Mutational analysis of an antibody Fv modelled against a glutaredoxin

The binder covered a patch of loops and flanking helices on a glutaredoxin from unclassified Candidatus Omnitrophota, where charged side chains lay among small polar and nonpolar ones. All structures and binding outcomes described here were computer predictions, not measurements.

Target sequence: MPALTLYYRDTCPYCQKVLNHLKQANISVTMKNVETAPANREELITIGGKGQIPCLVIDGKALYESDGIVTWFKKNYKK

Starting Fv: VH: QVQLQQSGAELAKPGASVNLSCKASGYTFKDYSLHWVKQRPGQGLEWIGYIYPEYDKTSYNQQFKDKATLTADKSSSTAYMQLSRLTYEDSSVYYCARLEFTESDSSLGEDVWGTGTTVTVSS VL: DVLMTQIPLSLPVSLGDQASISCRSSQNLLYSGGNYYLEWYLQKPGQSPKLLIYKASNRASGVPDRFSGSGSGTDFTLKISRVEAEDLGVYYCFQNFAAPFTFGSGTKLEIK

Here is the predicted structure of the unmutated complex.
């Protein structure tokens, strides 16, 4: 499996869509909360060019948009 | 219409607890964070915390961590805030609000506030 | 915590005046692409607060175009081009960049 990091915040409904999928599918990835640790948003901007969340970083490459992230997990994640 | 209906005024003695309610209508309650805000008489606004009802996820301002407890009942679309160990400094108007969500390019610039619940702590 | 400093605390005006209110944050509030986690609220006497500006410069639904927000980084401004009686009340800036979310101390817009 590639290195996976999810950038998120709890007040974001689109983030909650991704988090719910991970919980239902029993998936664990590195989690970086931008609401409680603002330095994580600066890190995300450096990686992907924008601080938009949710964002899944896959081997250092940013994937934005909650539906695309959920689709990626359904197609590519193997336990 | 999107509305937040808050419970009526509370009169309590020092050391007591009160429970405030905030009933949502006109939107999907479980899918948005609901925030609580304190305003002392003649003073500014203080953010207390939020609850995300779908998962009972809460976040608190540290100043209110031992004062306020946020809960929600998804079946009745109602959020609650319990204030404990009341002192005279807790006498305030307390608002619930669904605040503007800024993470979407499709944001409509909309907020919804309750009309506030006055809590008076008096001997 | 992100500190929000508002200036002035009181702004006496005559109807029709231009008004300007400043808000400074202790941290950069950048979201992305020039958008910021900075909002302006108006609380009219006896009412709940109501959103005026979000993302530093976007007017909320139903807000007249005499209200404009500007600024970047840590420095933000709300302007009212011609003050009307319905604009009187207390203005708050608010950041939702980082928990705990914080309001400025407020600016009371009042008649001279």
């Amino acid at each position: 499996m590639p290195a996976l990091t999810l950038y998120y915040r709890d007040t974001c409904p689109y983030c909650q869509k991704v988090l719910n999928h991970l919980k239902q599918a029993n998936i664990s990835v590195t989690m970086k909360n931008v609401e409680t640790a603002p330095a994580n948003r600066e890190e995300l901007i450096t990686i992907g060019g924008k601080g938009q969340i949710p964002c899944l970083v896959i081997d250092g490459k940013a994937l934005y948009e909650s539906d695309g992230i959920v689709t990626w997990f359904k197609k590519n994640y193997k336990k | 219409q999107v509305q937040l209906q808050q419970s009526g005024a509370e009169l309590a003695k020092p050391g007591a607890s009160v429970n405030l309610s905030c009933k949502a209508s006109g939107y999907t309650f479980k899918d948005y964070s609901l925030h609580w805000v304190k305003q002392r008489p003649g003073q500014g606004l203080e953010w207390i915390g939020y609850i995300y009802p779908e998962y009972d996820k809460t976040s608190y301002n540290q100043q209110f961590k031992d004062k306020a407890t946020l809960t929600a009942d998804k079946s009745s679309s109602t959020a609650y805030m319990q204030l404990s160990r009341l002192t005279y400094e807790d006498s305030s108007v307390y608002y619930c609000a669904r605040l503007e969500f800024t993470e979407s390019d499709s944001s409509l610039g909309e907020d919804v506030w309750g009309t506030g619940t006055t809590v008076t702590v008096s001997s | 915590d992100v500190l929000m400093t508002q200036i002035p605390l009181s702004l006496p005006v005559s109807l029709g005046d231009q008004a300007s209110i400043s808000c400074r944050s202790s941290q950069n509030l950048l979201y992305s692409g020039g958008n910021y986690y900075l909002e302006w609220y108006l609380q009219k006497p006896g009412q709940s607060p109501k959103l005026l500006i979000y993302k530093a410069s976007n007017r909320a639904s139903g807000v007249p175009d005499r209200f404009s927000g500007s600024g970047s980084g840590t420095d933000f401004t709300l302007k009212i081009s011609r003050v009307e009686a319905e604009d009187l009340g207390v203005y708050y800036c608010f950041q939702n960049f980082a928990a705990p979310f914080t309001f400025g101390s407020g600016t009371k817009l009042e008649i001279k």

Binder residues carry the prefix H: (heavy chain) or L: (light chain) and are numbered sequentially along each chain; target residues have no prefix. Each variant was built on and compared with the baseline, the best design up to that point.

A variant with S to Q at position H:106 and F to M at position L:97 ranked lower than the starting design. In CDR-L3, L:F97 had rested against P38, whereas methionine only brushed R9, V34, E35 and R41. Position H:106 grazed Y14 with either side chain. Aromatic rings pack well against proline, so losing this pairing was the likelier cause.

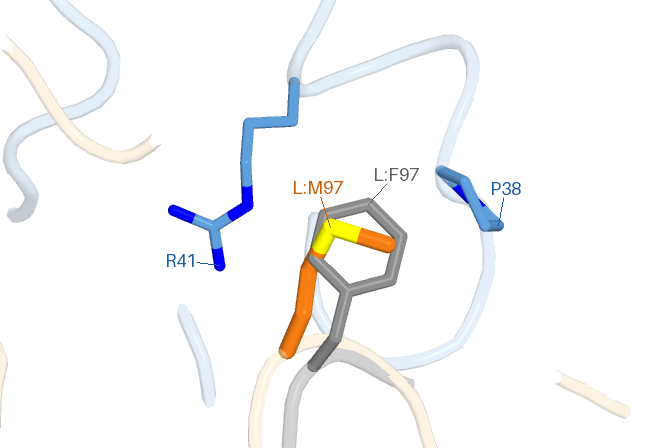
F to M at position L:97 is shown with P38 and R41 (old side chain gray, new side chain orange, target residues blue). These views use one predicted model apiece and draw its polar contacts as dashes; a bond that most other predictions lack is treated as absent in the text.

N to Q at position L:96, together with A to H at position L:98, was predicted to weaken binding. Both larger residues kept the existing contacts, a backbone hydrogen bond to R9 and packing on P38, respectively. Elsewhere, H:S33 gained contact with T11, but H:E103 stopped packing against R9 and C12, and L:Y37 lost its hydrogen bond to R41. The added bulk may have disturbed the neighboring loops.

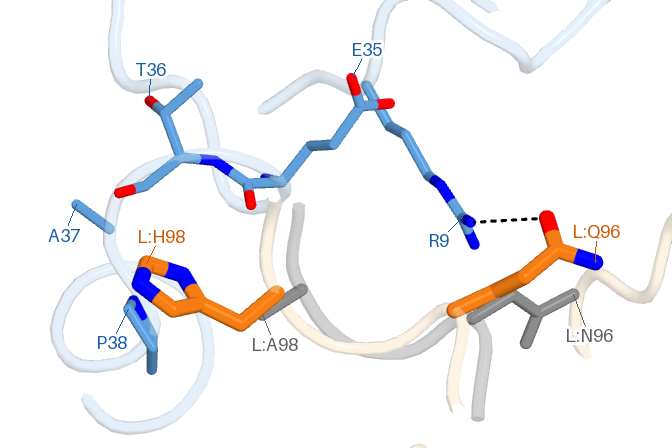
N to Q at position L:96 and A to H at position L:98 are shown with R9, E35 and P38.

With S to T at position H:104 and Y to S at position L:31, the Fv ranked far lower. H:S104 had packed against Y14, and L:Y31 had lightly touched R41, G51 and Q52. The variant could not be placed reliably on the target, so its contacts offered no explanation.

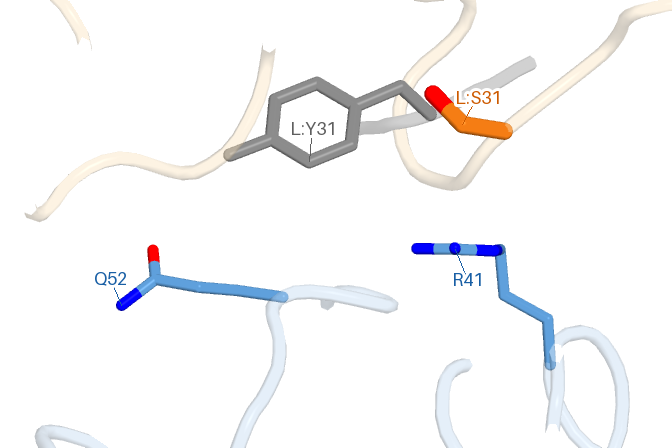
Y to S at position L:31 is shown with R41 and Q52.

E to D at position H:103 and L to R at position L:30 were together predicted to strengthen binding. In CDR-H3, the glutamate had formed salt bridges with R9 and R41 and packed against R9, C12 and I53. The shorter aspartate kept the R41 bridge, packed against Q52 and I53, and hydrogen-bonded to the I53 backbone. In CDR-H2, H:Y50, H:Y52 and H:K57 gained hydrogen bonds to D10, N20 and Y8, respectively, although H:F101 in CDR-H3 left P13 and Y14. Neither residue at L:30 made steady contact, which suggested, without proving, that aspartate mattered more. This variant became the baseline.

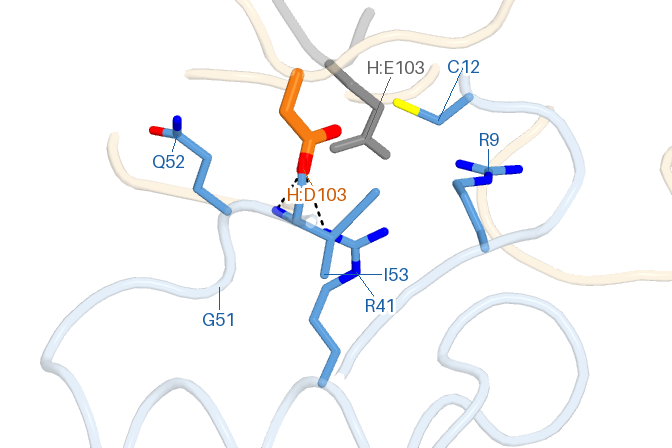
E to D at position H:103 is shown with R9, C12, R41, Q52 and I53.

A variant combining D to L at position H:103 with Y to F at position L:37 was predicted to bind far worse. Leucine merely grazed R9, giving up the aspartate's bonds to R41 and I53, while phenylalanine packed against R41 without a hydrogen bond. The three new CDR-H2 hydrogen bonds also disappeared. Depriving the charged R41 of two polar partners at once was probably costly.

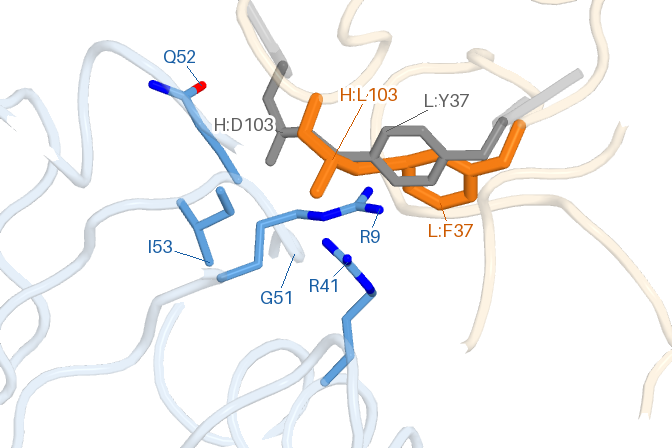
D to L at position H:103 and Y to F at position L:37 are shown with R9, R41, Q52 and I53.

On its own, N to L at position L:96 ranked lower. The hydrogen bond to R9 survived, as expected for one made by the binder's backbone, but the same three CDR-H2 bonds were lost. The polar asparagine may therefore have supported the fit indirectly.

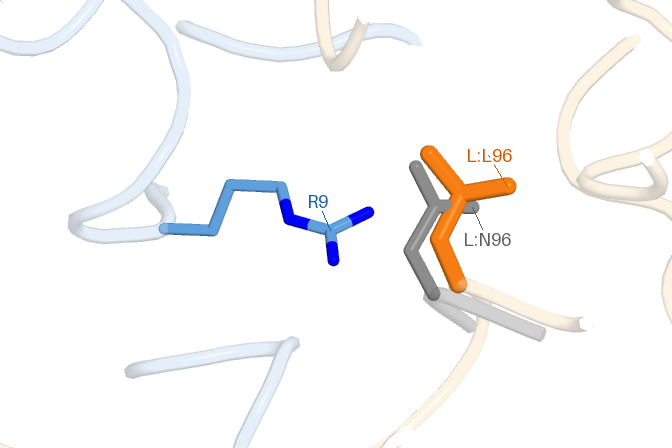
N to L at position L:96 is shown with R9.

F to L at position H:101 was predicted to weaken binding. Phenylalanine had packed against R9 and T11 and shared a backbone-to-backbone hydrogen bond with T11; leucine kept only the T11 packing. The three CDR-H2 bonds were again lost, though H:D103 gained a salt bridge to R9. The broad, flat ring seemed to seat CDR-H3 against this target loop better than a branched side chain.

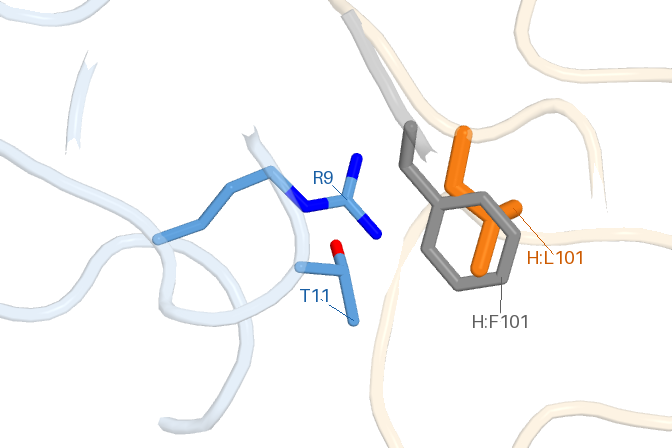
F to L at position H:101 is shown with R9 and T11.

Pairing Y to F at position L:37 with F to N at position L:101 gave a variant that ranked far lower. L:Y37 had packed against R9 and R41 and hydrogen-bonded to the latter, while L:F101 had lain against E35. No dependable model of the complex emerged, and the effects of removing the hydroxyl and the ring could not be separated.

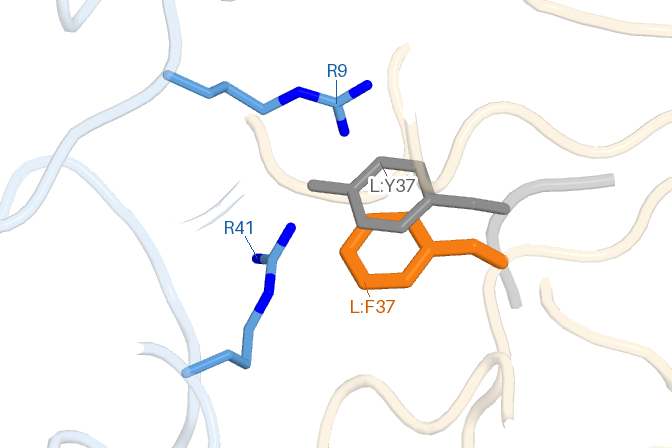
Y to F at position L:37 is shown with R9 and R41.

The single mutation S to T at position H:33 was predicted to strengthen binding greatly. This CDR-H1 serine had only skimmed D10, T11 and Q16, whereas threonine packed against D10 and T11. Its extra methyl group probably filled a small gap while the hydroxyl preserved polarity. In addition, H:D31 gained packing and a backbone hydrogen bond with N20, and H:Y52 shifted from Q16 to L19. The mutation joined the baseline.

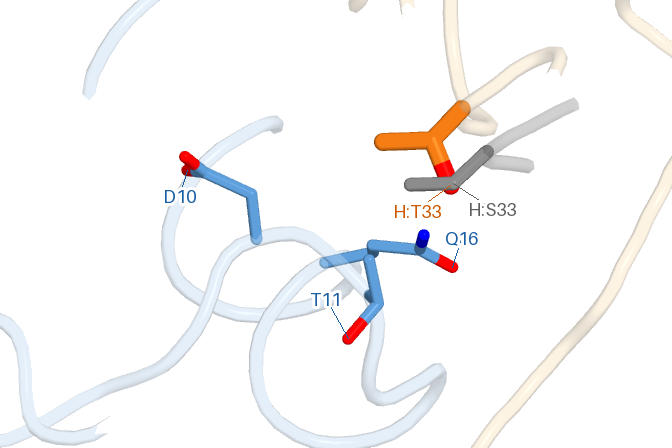
S to T at position H:33 is shown with D10, T11 and Q16.

With Y to F at position H:32 and Y to H at position L:37, the Fv ranked higher. Both sites actually lost contact: H:F32 gave up a faint touch on Q16, and L:H37 only brushed R9 and R41, without the tyrosine's hydrogen bond. However, the previously introduced L:R30 now formed a salt bridge with E42. The smaller ring may have let CDR-L1 settle differently, although neither mutation was tested alone. Both were carried forward.

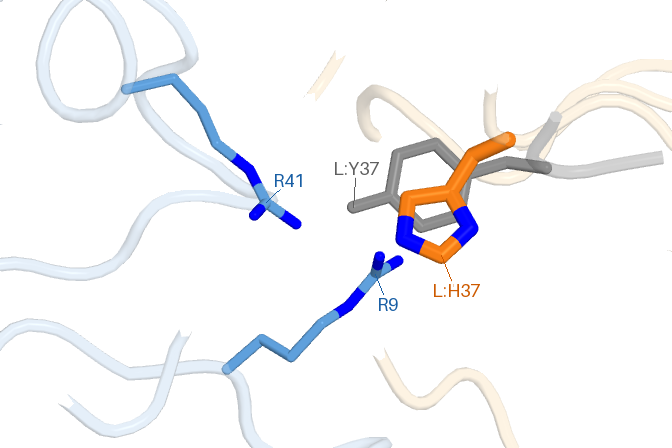
Y to H at position L:37 is shown with R9 and R41.

S to K at position H:106, combined with N to D at position L:96, was predicted to weaken binding sharply. Aspartate added a salt bridge to R9, but lysine lost the hydrogen bond that H:S106 by now made to Y14. The L:R30 bridge to E42 and a hydrogen bond from L:S32 to G51 also vanished. The new charge pair apparently could not offset these losses.

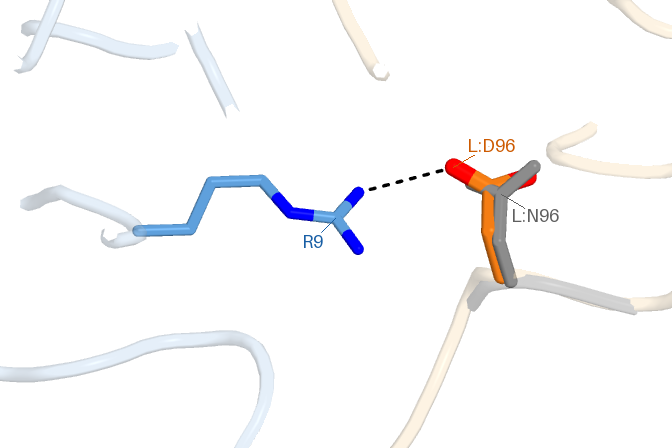
N to D at position L:96 is shown with R9.

A variant carrying Y to F at position H:50 and S to A at position L:32 was predicted to bind far worse. Each mutation removed a hydroxyl. H:F50 still packed against D10 and T11 but lost its hydrogen bond and packing with E35, while L:A32 lost both the bond to the G51 backbone and the packing there. One or both hydroxyls probably served as anchors.

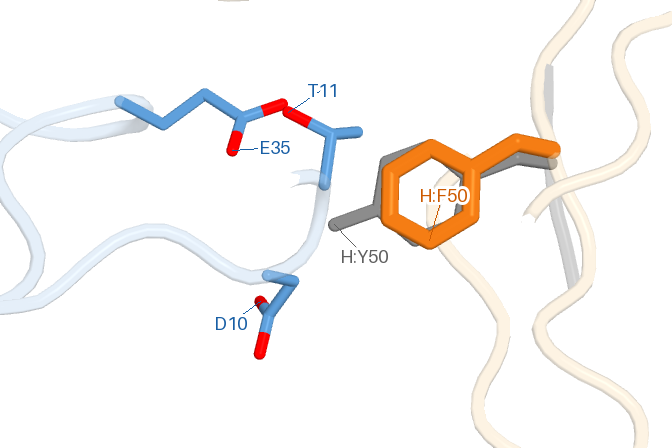
Y to F at position H:50 is shown with D10, T11 and E35.

T to I at position H:33 with S to T at position H:106 ranked far lower. Isoleucine still packed against T11, but H:T106 only grazed Y14, where serine had made a hydrogen bond. CDR-H2 gained packing on Q16 but lost contacts with D10, N20 and K23. At least one of these sites may have had little room for a bulkier side chain.

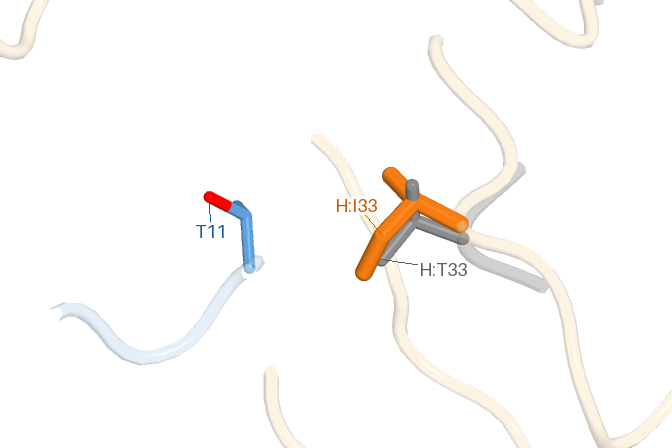
T to I at position H:33 is shown with T11, with the old binder superimposed on the new pose.

D to K at position H:103 and F to P at position L:97 were together predicted to weaken binding severely. Aspartate had engaged R41, Q52 and I53, and phenylalanine had covered P38. The variant had no trustworthy bound arrangement to inspect. Lysine might have been repelled by R41, and proline might have distorted CDR-L3.

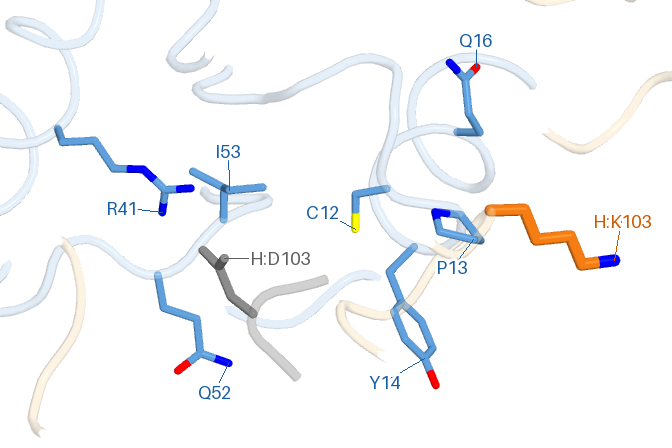
D to K at position H:103 is shown with C12, Y14, R41, Q52 and I53, with the variant superimposed on the earlier design's pose.

After F to L at position L:101 alone, the Fv was predicted to bind far worse. The ring had packed against T11 and E35, whereas leucine made only glancing contact with R9. H:F101 gained packing on C12 and P13, but the CDR-H2 hydrogen bonds to N20 and Y8 were lost. Leucine presumably could not fill the ring's space, allowing the interface to shift.

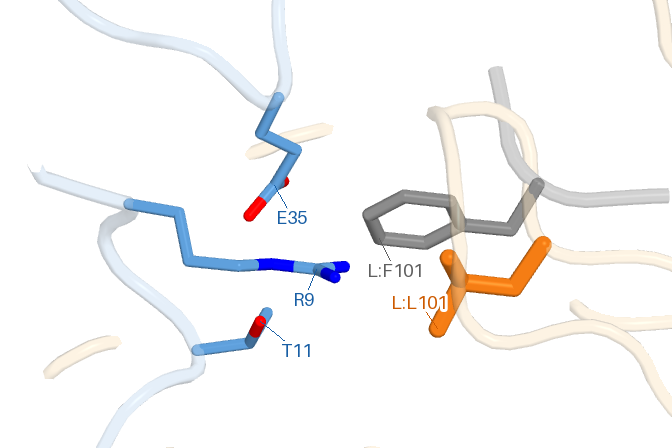
F to L at position L:101 is shown with R9, T11 and E35.

The best design ranked far higher than the start. It carried Y to F at position H:32, S to T at position H:33, E to D at position H:103, L to R at position L:30 and Y to H at position L:37, and its interface was predicted with confidence.

Final Fv: VH: QVQLQQSGAELAKPGASVNLSCKASGYTFKDFTLHWVKQRPGQGLEWIGYIYPEYDKTSYNQQFKDKATLTADKSSSTAYMQLSRLTYEDSSVYYCARLEFTDSDSSLGEDVWGTGTTVTVSS VL: DVLMTQIPLSLPVSLGDQASISCRSSQNLRYSGGNYHLEWYLQKPGQSPKLLIYKASNRASGVPDRFSGSGSGTDFTLKISRVEAEDLGVYYCFQNFAAPFTFGSGTKLEIK

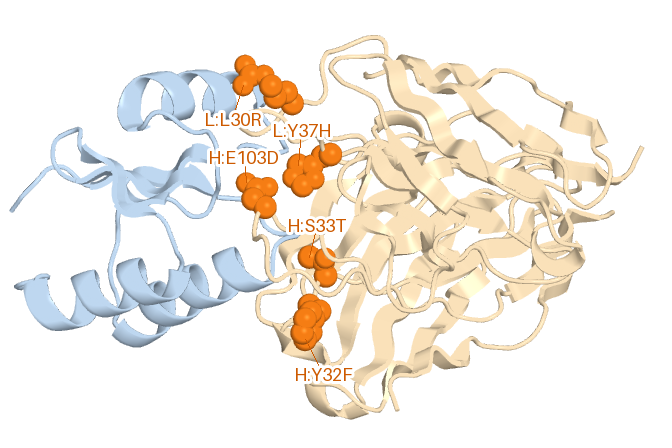
The whole final complex is shown with the target pale blue, the binder pale orange and the side chains that differ from the start as orange spheres.

Overall, the predictions favored close packing around the target's R9 to T11 loop and E35. Single mutations supported threonine at H:33, phenylalanine at both H:101 and L:101, and asparagine over leucine at L:96. Paired mutations pointed, less directly, to a short acidic side chain at H:103 for R41 and the I53 backbone, arginine at L:30 for E42, and an aromatic ring at L:97 for P38. They also favored the hydroxyls of H:Y50, L:S32 and H:S106 for E35, G51 and Y14, whereas the hydrogen bond from L:37 was dispensable. The predictions argued against replacing either position 101 ring with leucine, putting a nonpolar or positive residue at H:103, enlarging H:106, or gaining a salt bridge at the expense of several established contacts.